The target is a putative MerR family transcriptional regulator, or possibly one domain of it: MANRDGAGRRLYAISVVAELVGTGQQNIRLYERRGLLTPERTDGGTRQYSESDLAVLRRIAELLDEGLNLAGVAKVLELEMDNARLRRQLQRARGRGASPGDGGSPQDSARAGHNDGDRPAEPTSEDVGT

The starting binder is a nanobody, numbered sequentially along its chain: QVQLQESGGGLVQPGGSLRLSCAASGSTSFITQMGWYRQAPGKQRELVAAINMFGSARYADSVKGRFTISRDNAKNTVYLQMNSLKPEDTAVYYCTATDVEEDVRYWGQGTQVTVSS

The predicted pose of the binder on its target:
Amino acid sequence: MANRDGAGRRLYAISVVAELVGTGQQNIRLYERRGLLTPERTDGGTRQYSESDLAVLRRIAELLDEGLNLAGVAKVLELEMDNARLRRQLQRARGRGASPGDGGSPQDSARAGHNDGDRPAEPTSEDVGT
Amino acid sequence: QVQLQESGGGLVQPGGSLRLSCAASGSTSFITQMGWYRQAPGKQRELVAAINMFGSARYADSVKGRFTISRDNAKNTVYLQMNSLKPEDTAVYYCTATDVEEDVRYWGQGTQVTVSS
């Protein structure tokens, strides 16, 4: 079951996210200590996890199962976020730029194939106008 | 292996503002979280704010709404904007960085913040 924060987003207790991901609570605390998660806390200090945190936890578990250590997991997560940001920037540039040259735009970068790994777009503040 | 260089501390009146900076150098490739702790005389060191490599931040209850942590990954630098400062914010502020590969936290030498009328 989930609680909600002041913005209405669902928040989960550590026991709930541990069960949903299939990862022990001690491992989730380890990932926080290693800087891969920064969950919200209640006034009493109890950890609360967002949907975004849950998605990160699931991705960590997948990457560990593929044989990466946590340092490798951190790098893959960083690269996946950068890739998603760059893909969105490219799509915006193509939509804005409406080919001024008519001579056959080559099939260049539109097929990144990362439509399944597109995790939280909100943090890319650079995509929102200044 | 990682050096942390703090700056921006000083003396300020209650209600005033300061901005702390901390640059990390050395073997910084696996730093995931940076942050600030503080220690007042006679008290234990406590977390003030932390920010991970994705920009998610956490704050001590005592500073929520007054302090803002931010990070420039290209410069390996973390900042702490401290507004509405109170005498109880007087402390030595320490920069920290967490290395996920070594499971170690690096510490700066500290910068004094004094809030006094």

The site has a charged stretch (E32, R33, R34), a loop from G35 to P39 with R41 just beyond, and a helical surface from L70 to M81 that mixes nonpolar and charged residues. The nanobody's CDR1 lies against the target's R34, G35, A71 and K75. CDR2 reaches E32, T38, A74, L77 and M81, while CDR3 covers R33, R34, L70 and A71. All structures here are modelled, and the binding outcomes are predictions drawn from them rather than measurements.

Trial 1 makes D103N in CDR3, and predicted binding is unchanged. D103 forms salt bridges with the target's R33 and R34. The neutral amide still packs against R34 and hydrogen-bonds to it, though the binder's V100 loses its backbone hydrogen bond there. A polar contact seems able to stand in for the charge. The starting design stays.

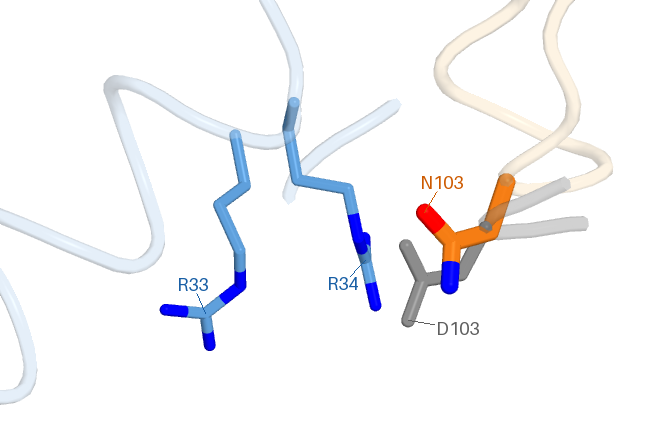
D103N beside the target's R33 and R34, with the old side chain gray, the new one orange and target residues blue. The close-ups each come from a single predicted structure, whose polar contacts are dashed; the description keeps to bonds found in a majority of the models.

Trial 2, M53I/S56H in CDR2, comes out behind in the prediction. M53 rests on the target's A74, and S56 only grazes T38. The variant cannot be placed with confidence, so there are no new contacts to interpret, and neither substitution can be singled out.

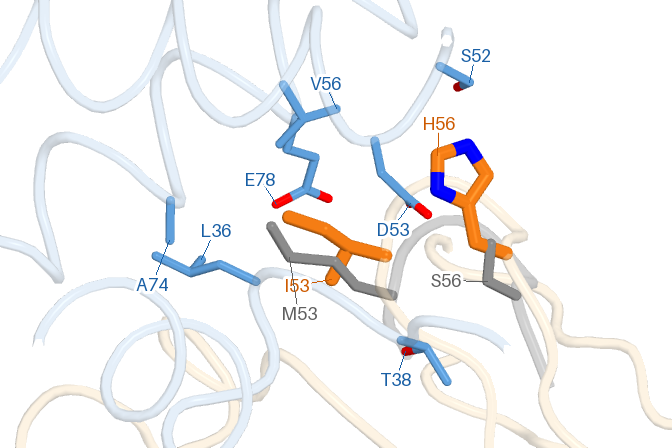
M53I/S56H, with target residues including T38, A74 and E78.

Trial 3 combines A57T in CDR2 with E101Q in CDR3, and the modelled interaction gets much stronger. T57 brushes the target's T38, as alanine did, and also E40. Q101 lies against A71 just as glutamate did, and the binder's M53 gains packing on E78. Removing a charge beside a nonpolar alanine may help, but these small changes do not explain so large a gain or show which substitution matters. This becomes the best design so far.

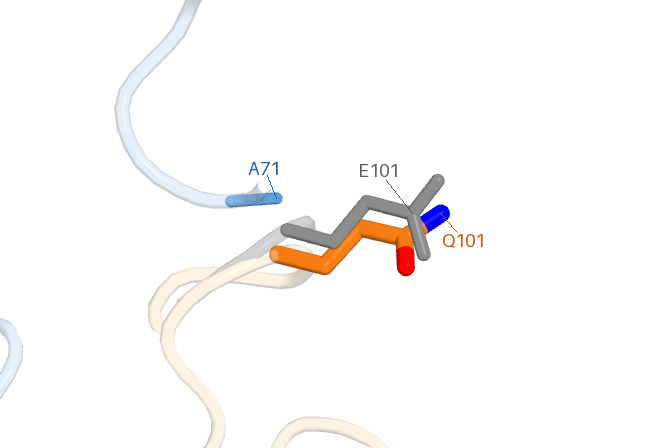
E101Q next to the target's A71.

Trial 4 puts F30R into CDR1, leaving predicted binding about the same. The phenyl ring packs on the target's A71 and K75, whereas arginine keeps only A71. As the pose shifts, the binder's F54 and V100 reach L36, V100 trades R34 for A74, and the binder's Q33 loses its hydrogen bond to T38. Gains and losses may cancel, and F30 is retained.

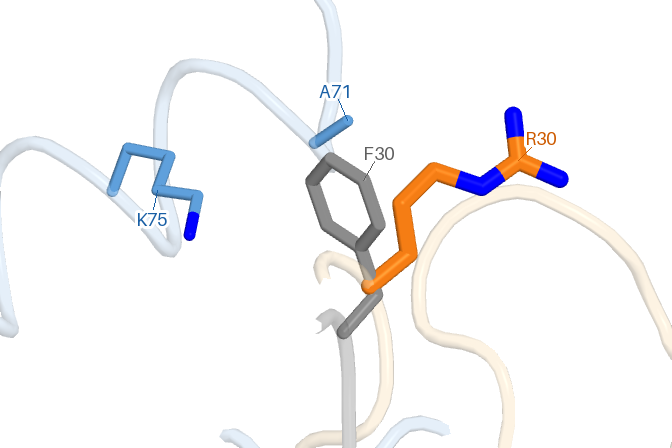
F30R with the target's A71 and K75.

With A50S/F54Y in CDR2, trial 5 reduces predicted binding. A50 makes glancing contact with the target's T38, and serine has no steady partner. Y54 covers the same V56, L77 and M81 as phenylalanine. A hydroxyl could be costly on that greasy patch, since burying it means giving up water, but A50S may also contribute.

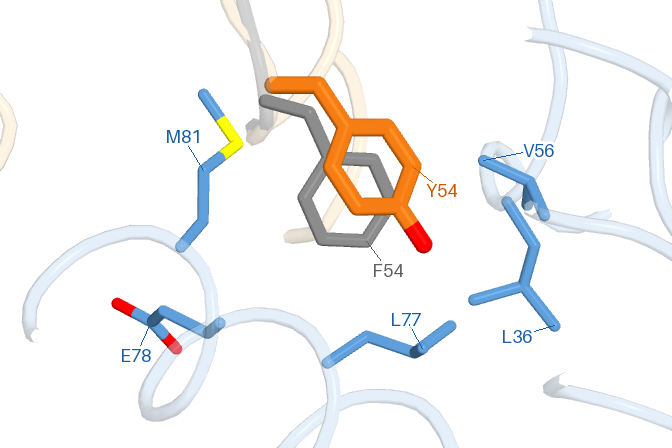
F54Y among target residues including V56, L77 and M81.

Trial 6 pairs S29L in CDR1 with T98S in CDR3, and the modelled interaction gets weaker. L29 preserves the backbone hydrogen bond to the target's K75 and adds packing there. Serine, a methyl group short of threonine, leaves R34 and only skims R33. The pose moves, and the binder's V100 and D103 also stop packing on R34, although V100 picks up L36 and A74. Thinner coverage of R34 is a plausible cause, but the substitutions are not tested apart.

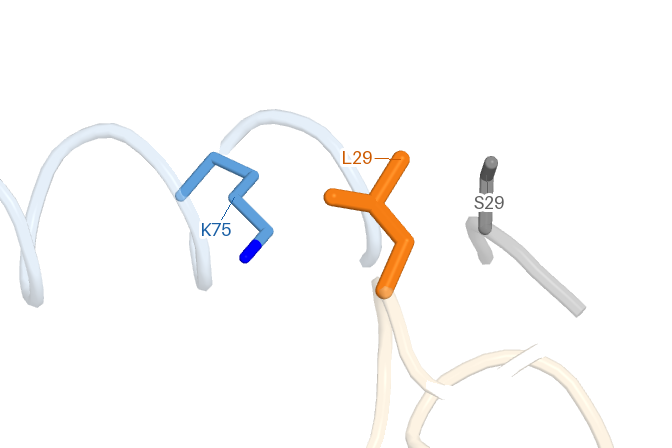
S29L beside the target's K75.

In trial 7, F54G/Y59Q in CDR2 falls behind in the prediction. Without a side chain, position 54 gives up its packing on the target's V56, L77 and M81, leaving only a faint touch on M81. Neither residue at 59 holds a target contact. The lost ring is the likelier cause, though an indirect effect of Y59Q remains possible.

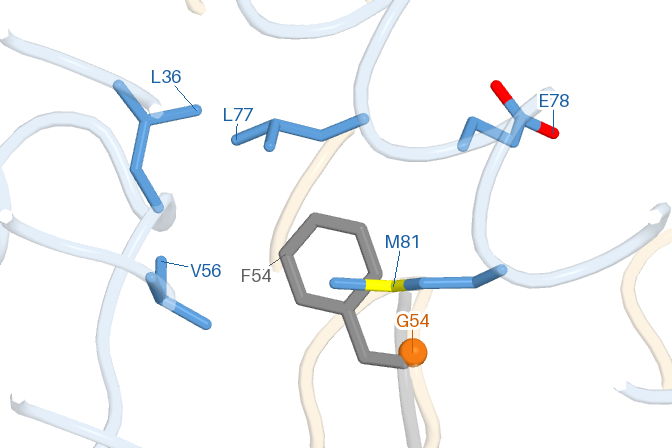
F54G with target residues including V56, L77 and M81.

Trial 8 brings A50R/Y59N to CDR2, and predicted binding holds level. Where alanine scarcely reaches the target's T38, arginine forms a salt bridge with E32 but also approaches the positive R41. The binder's Q33 loses its hydrogen bond to T38, and position 59 still has no partner. Repulsion and the lost bond may offset the new attraction. The pair is not carried forward.

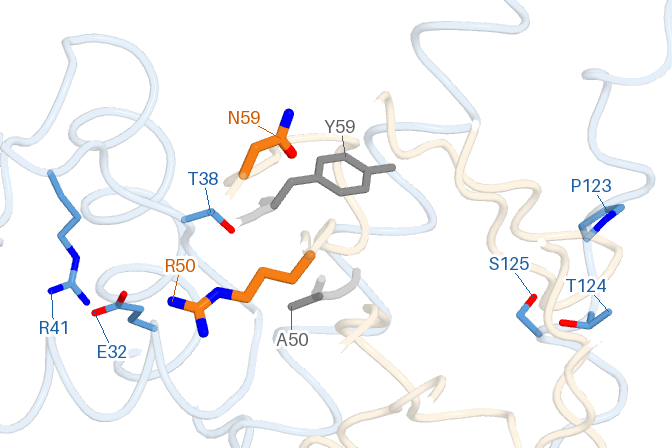
A50R/Y59N, with target residues including E32, T38 and R41.

Predicted binding is reduced in trial 9, which makes S29E in CDR1 and R58E in CDR2. E29 keeps the backbone hydrogen bond to the target's K75. In the best design so far, R58 packs against R41 despite their like charges. In a shifted pose, E58 forms a salt bridge with R41 but sits near the negative E32. Charge reversal apparently swaps one repulsion for another, although S29E could share in the loss.

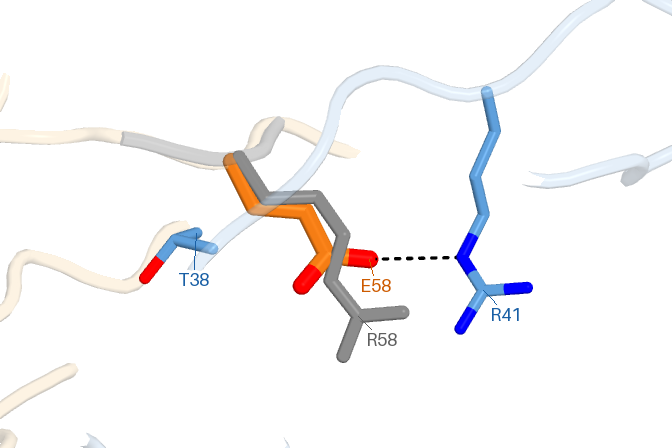
R58E with the target's T38 and R41, the old binder laid onto the new pose.

Trial 10 makes T98I in CDR3, and predicted binding is improved. Threonine packs on the target's R34, while isoleucine, with a shift in pose, covers both R34 and G35. Arginine has a hydrocarbon stem and glycine leaves its backbone exposed, so a larger nonpolar side chain plausibly fits here. That reading also agrees with the setback when serine was tried. I98 joins T57 and Q101 in the best design so far.

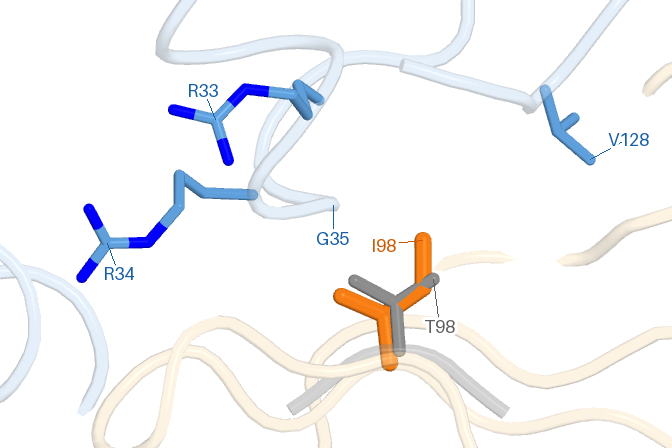
T98I with target residues including R33, R34 and G35.

N52L in CDR2, trial 11, weakens the modelled interaction. N52 both packs against the target's T38 and hydrogen-bonds to it. Leucine spreads over G35, L37 and T38 but cannot make that bond, and in the altered pose the binder's F54 comes off V56. Wider packing seems a poor exchange for a polar contact that may hold CDR2 in position.

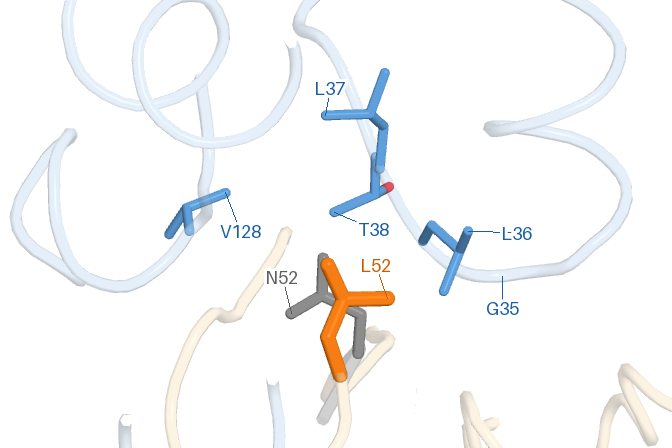
N52L against the target's loop from G35 to T38.

Trial 12, R58K/Y59I in CDR2, leaves the design behind in the prediction. R58 now has a salt bridge to the target's E32 as well as packing on R41. The pose shifts, and the shorter lysine loses both, lying on T38 while staying near R41's positive charge. Position 59 again has no steady contact. Arginine's reach and flat head may matter beyond its charge, though Y59I cannot be excluded as a cause.

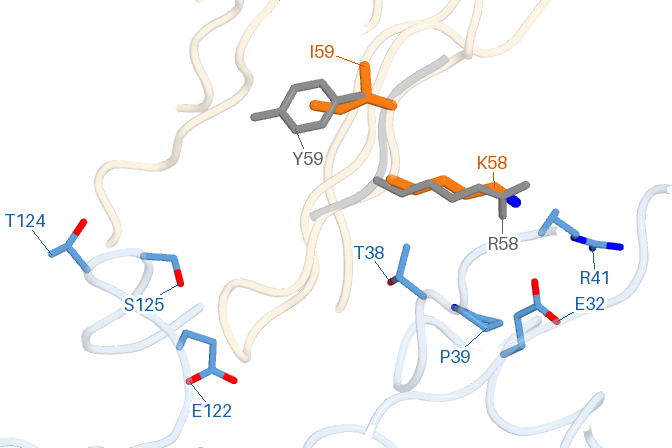
R58K/Y59I, with target residues including E32, T38 and R41.

Trial 13 makes N52W in CDR2, and predicted binding is sharply reduced. Asparagine's hydrogen bond and packing with the target's T38 give way to a model with no reliable placement. The bulky ring may not fit, though no contacts are available to confirm this. Together with leucine, it suggests that this position needs a compact polar residue.

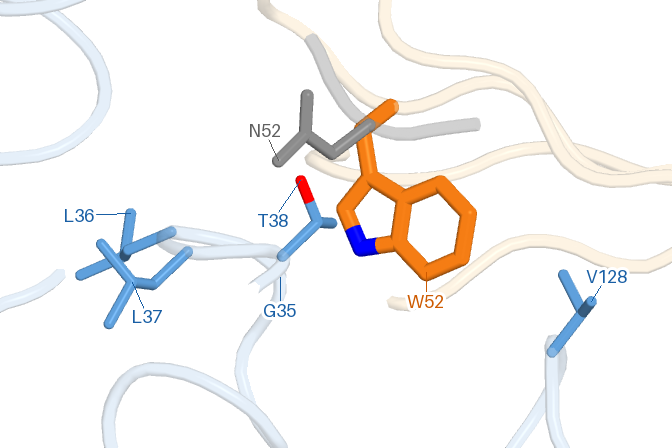
N52W with the target's G35, L36, L37 and T38.

G55A in CDR2, trial 14, makes no real difference to predicted binding. The pose shifts, but neither glycine nor alanine keeps a contact with the target. The extra methyl appears tolerated without offering anything, and G55 stays.

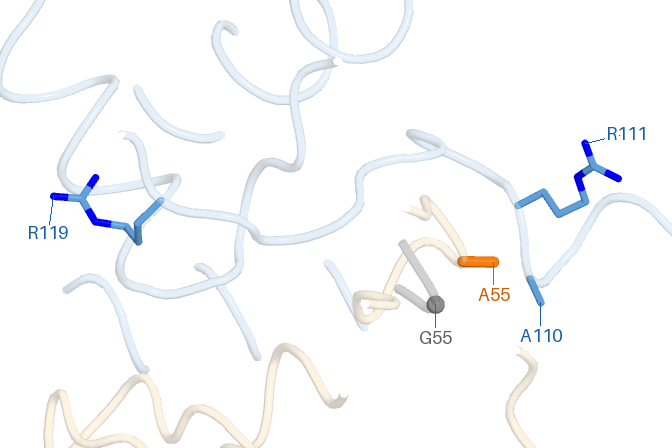
G55A, drawn with the target's A110, R111 and R119.

Trial 15 joins M53R in CDR2 with I98T in CDR3, and comes out far behind in the prediction. Methionine lies across the target's A74, L77 and E78. Arginine packs on E78 and forms a salt bridge with it, but abandons the two nonpolar residues, while T98 gives up G35. In the shifted pose, the binder's N52 loses its hydrogen bond to T38, and F54 exchanges V56 for L36 and E78. Undoing T98I probably accounts for some of the drop, and lost nonpolar packing at 53 may add to it.

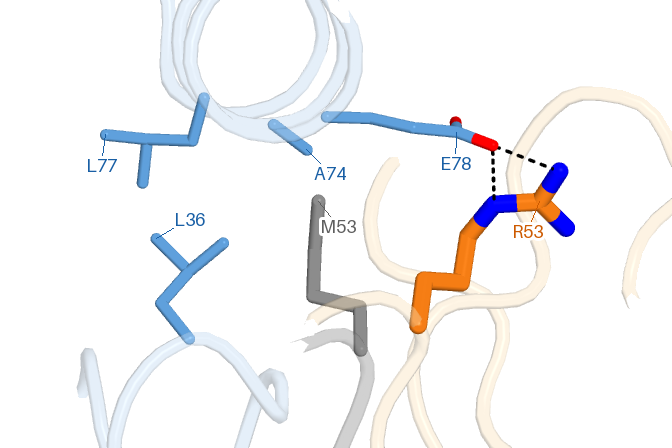
M53R with the target's L36, A74, L77 and E78.

The best design overall carries A57T/T98I/E101Q and is predicted to bind far better than the start, with moderate confidence in its modelled interface: QVQLQESGGGLVQPGGSLRLSCAASGSTSFITQMGWYRQAPGKQRELVAAINMFGSTRYADSVKGRFTISRDNAKNTVYLQMNSLKPEDTAVYYCTAIDVQEDVRYWGQGTQVTVSS

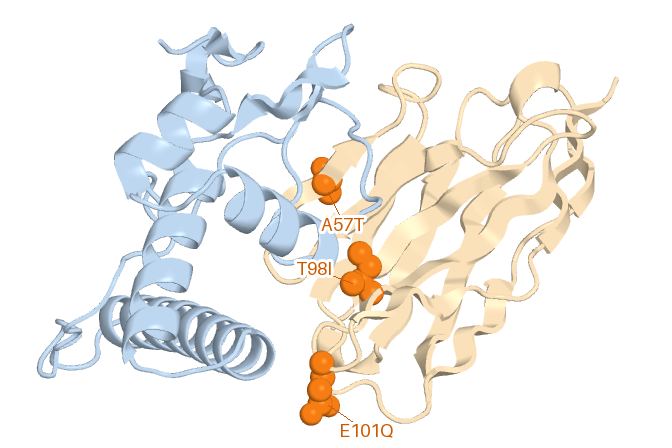
The final complex, with the target pale blue, the binder pale orange and the side chains that differ from the start as orange spheres.

For this target, the predictions favor nonpolar packing held in place by well-positioned polar contacts. The clearest preferences are a compact hydrogen-bonding residue at binder position 52, facing the target's T38, and isoleucine at 98, covering R34 and G35. V100 and D103 complete the grip on R34, with asparagine tolerated at 103, while S29 and F30 meet the helix around K75. Paired substitutions give less certain support to flexible methionine at 53 over A74 and L77, phenylalanine at 54 on V56, L77 and M81, and arginine at 58 between E32 and R41. T57 and Q101 are best kept together, since their benefit is only seen jointly.

The predictions argue against large hydrophobic residues at 52 and, more tentatively, against shrinking 54 or 98 or making 53 or 54 more polar. They also give no reason to chase salt bridges here: none of the designs with a new one at 50, 53 or 58 comes out ahead, and each of those bridges comes with a nearby like charge or lost packing.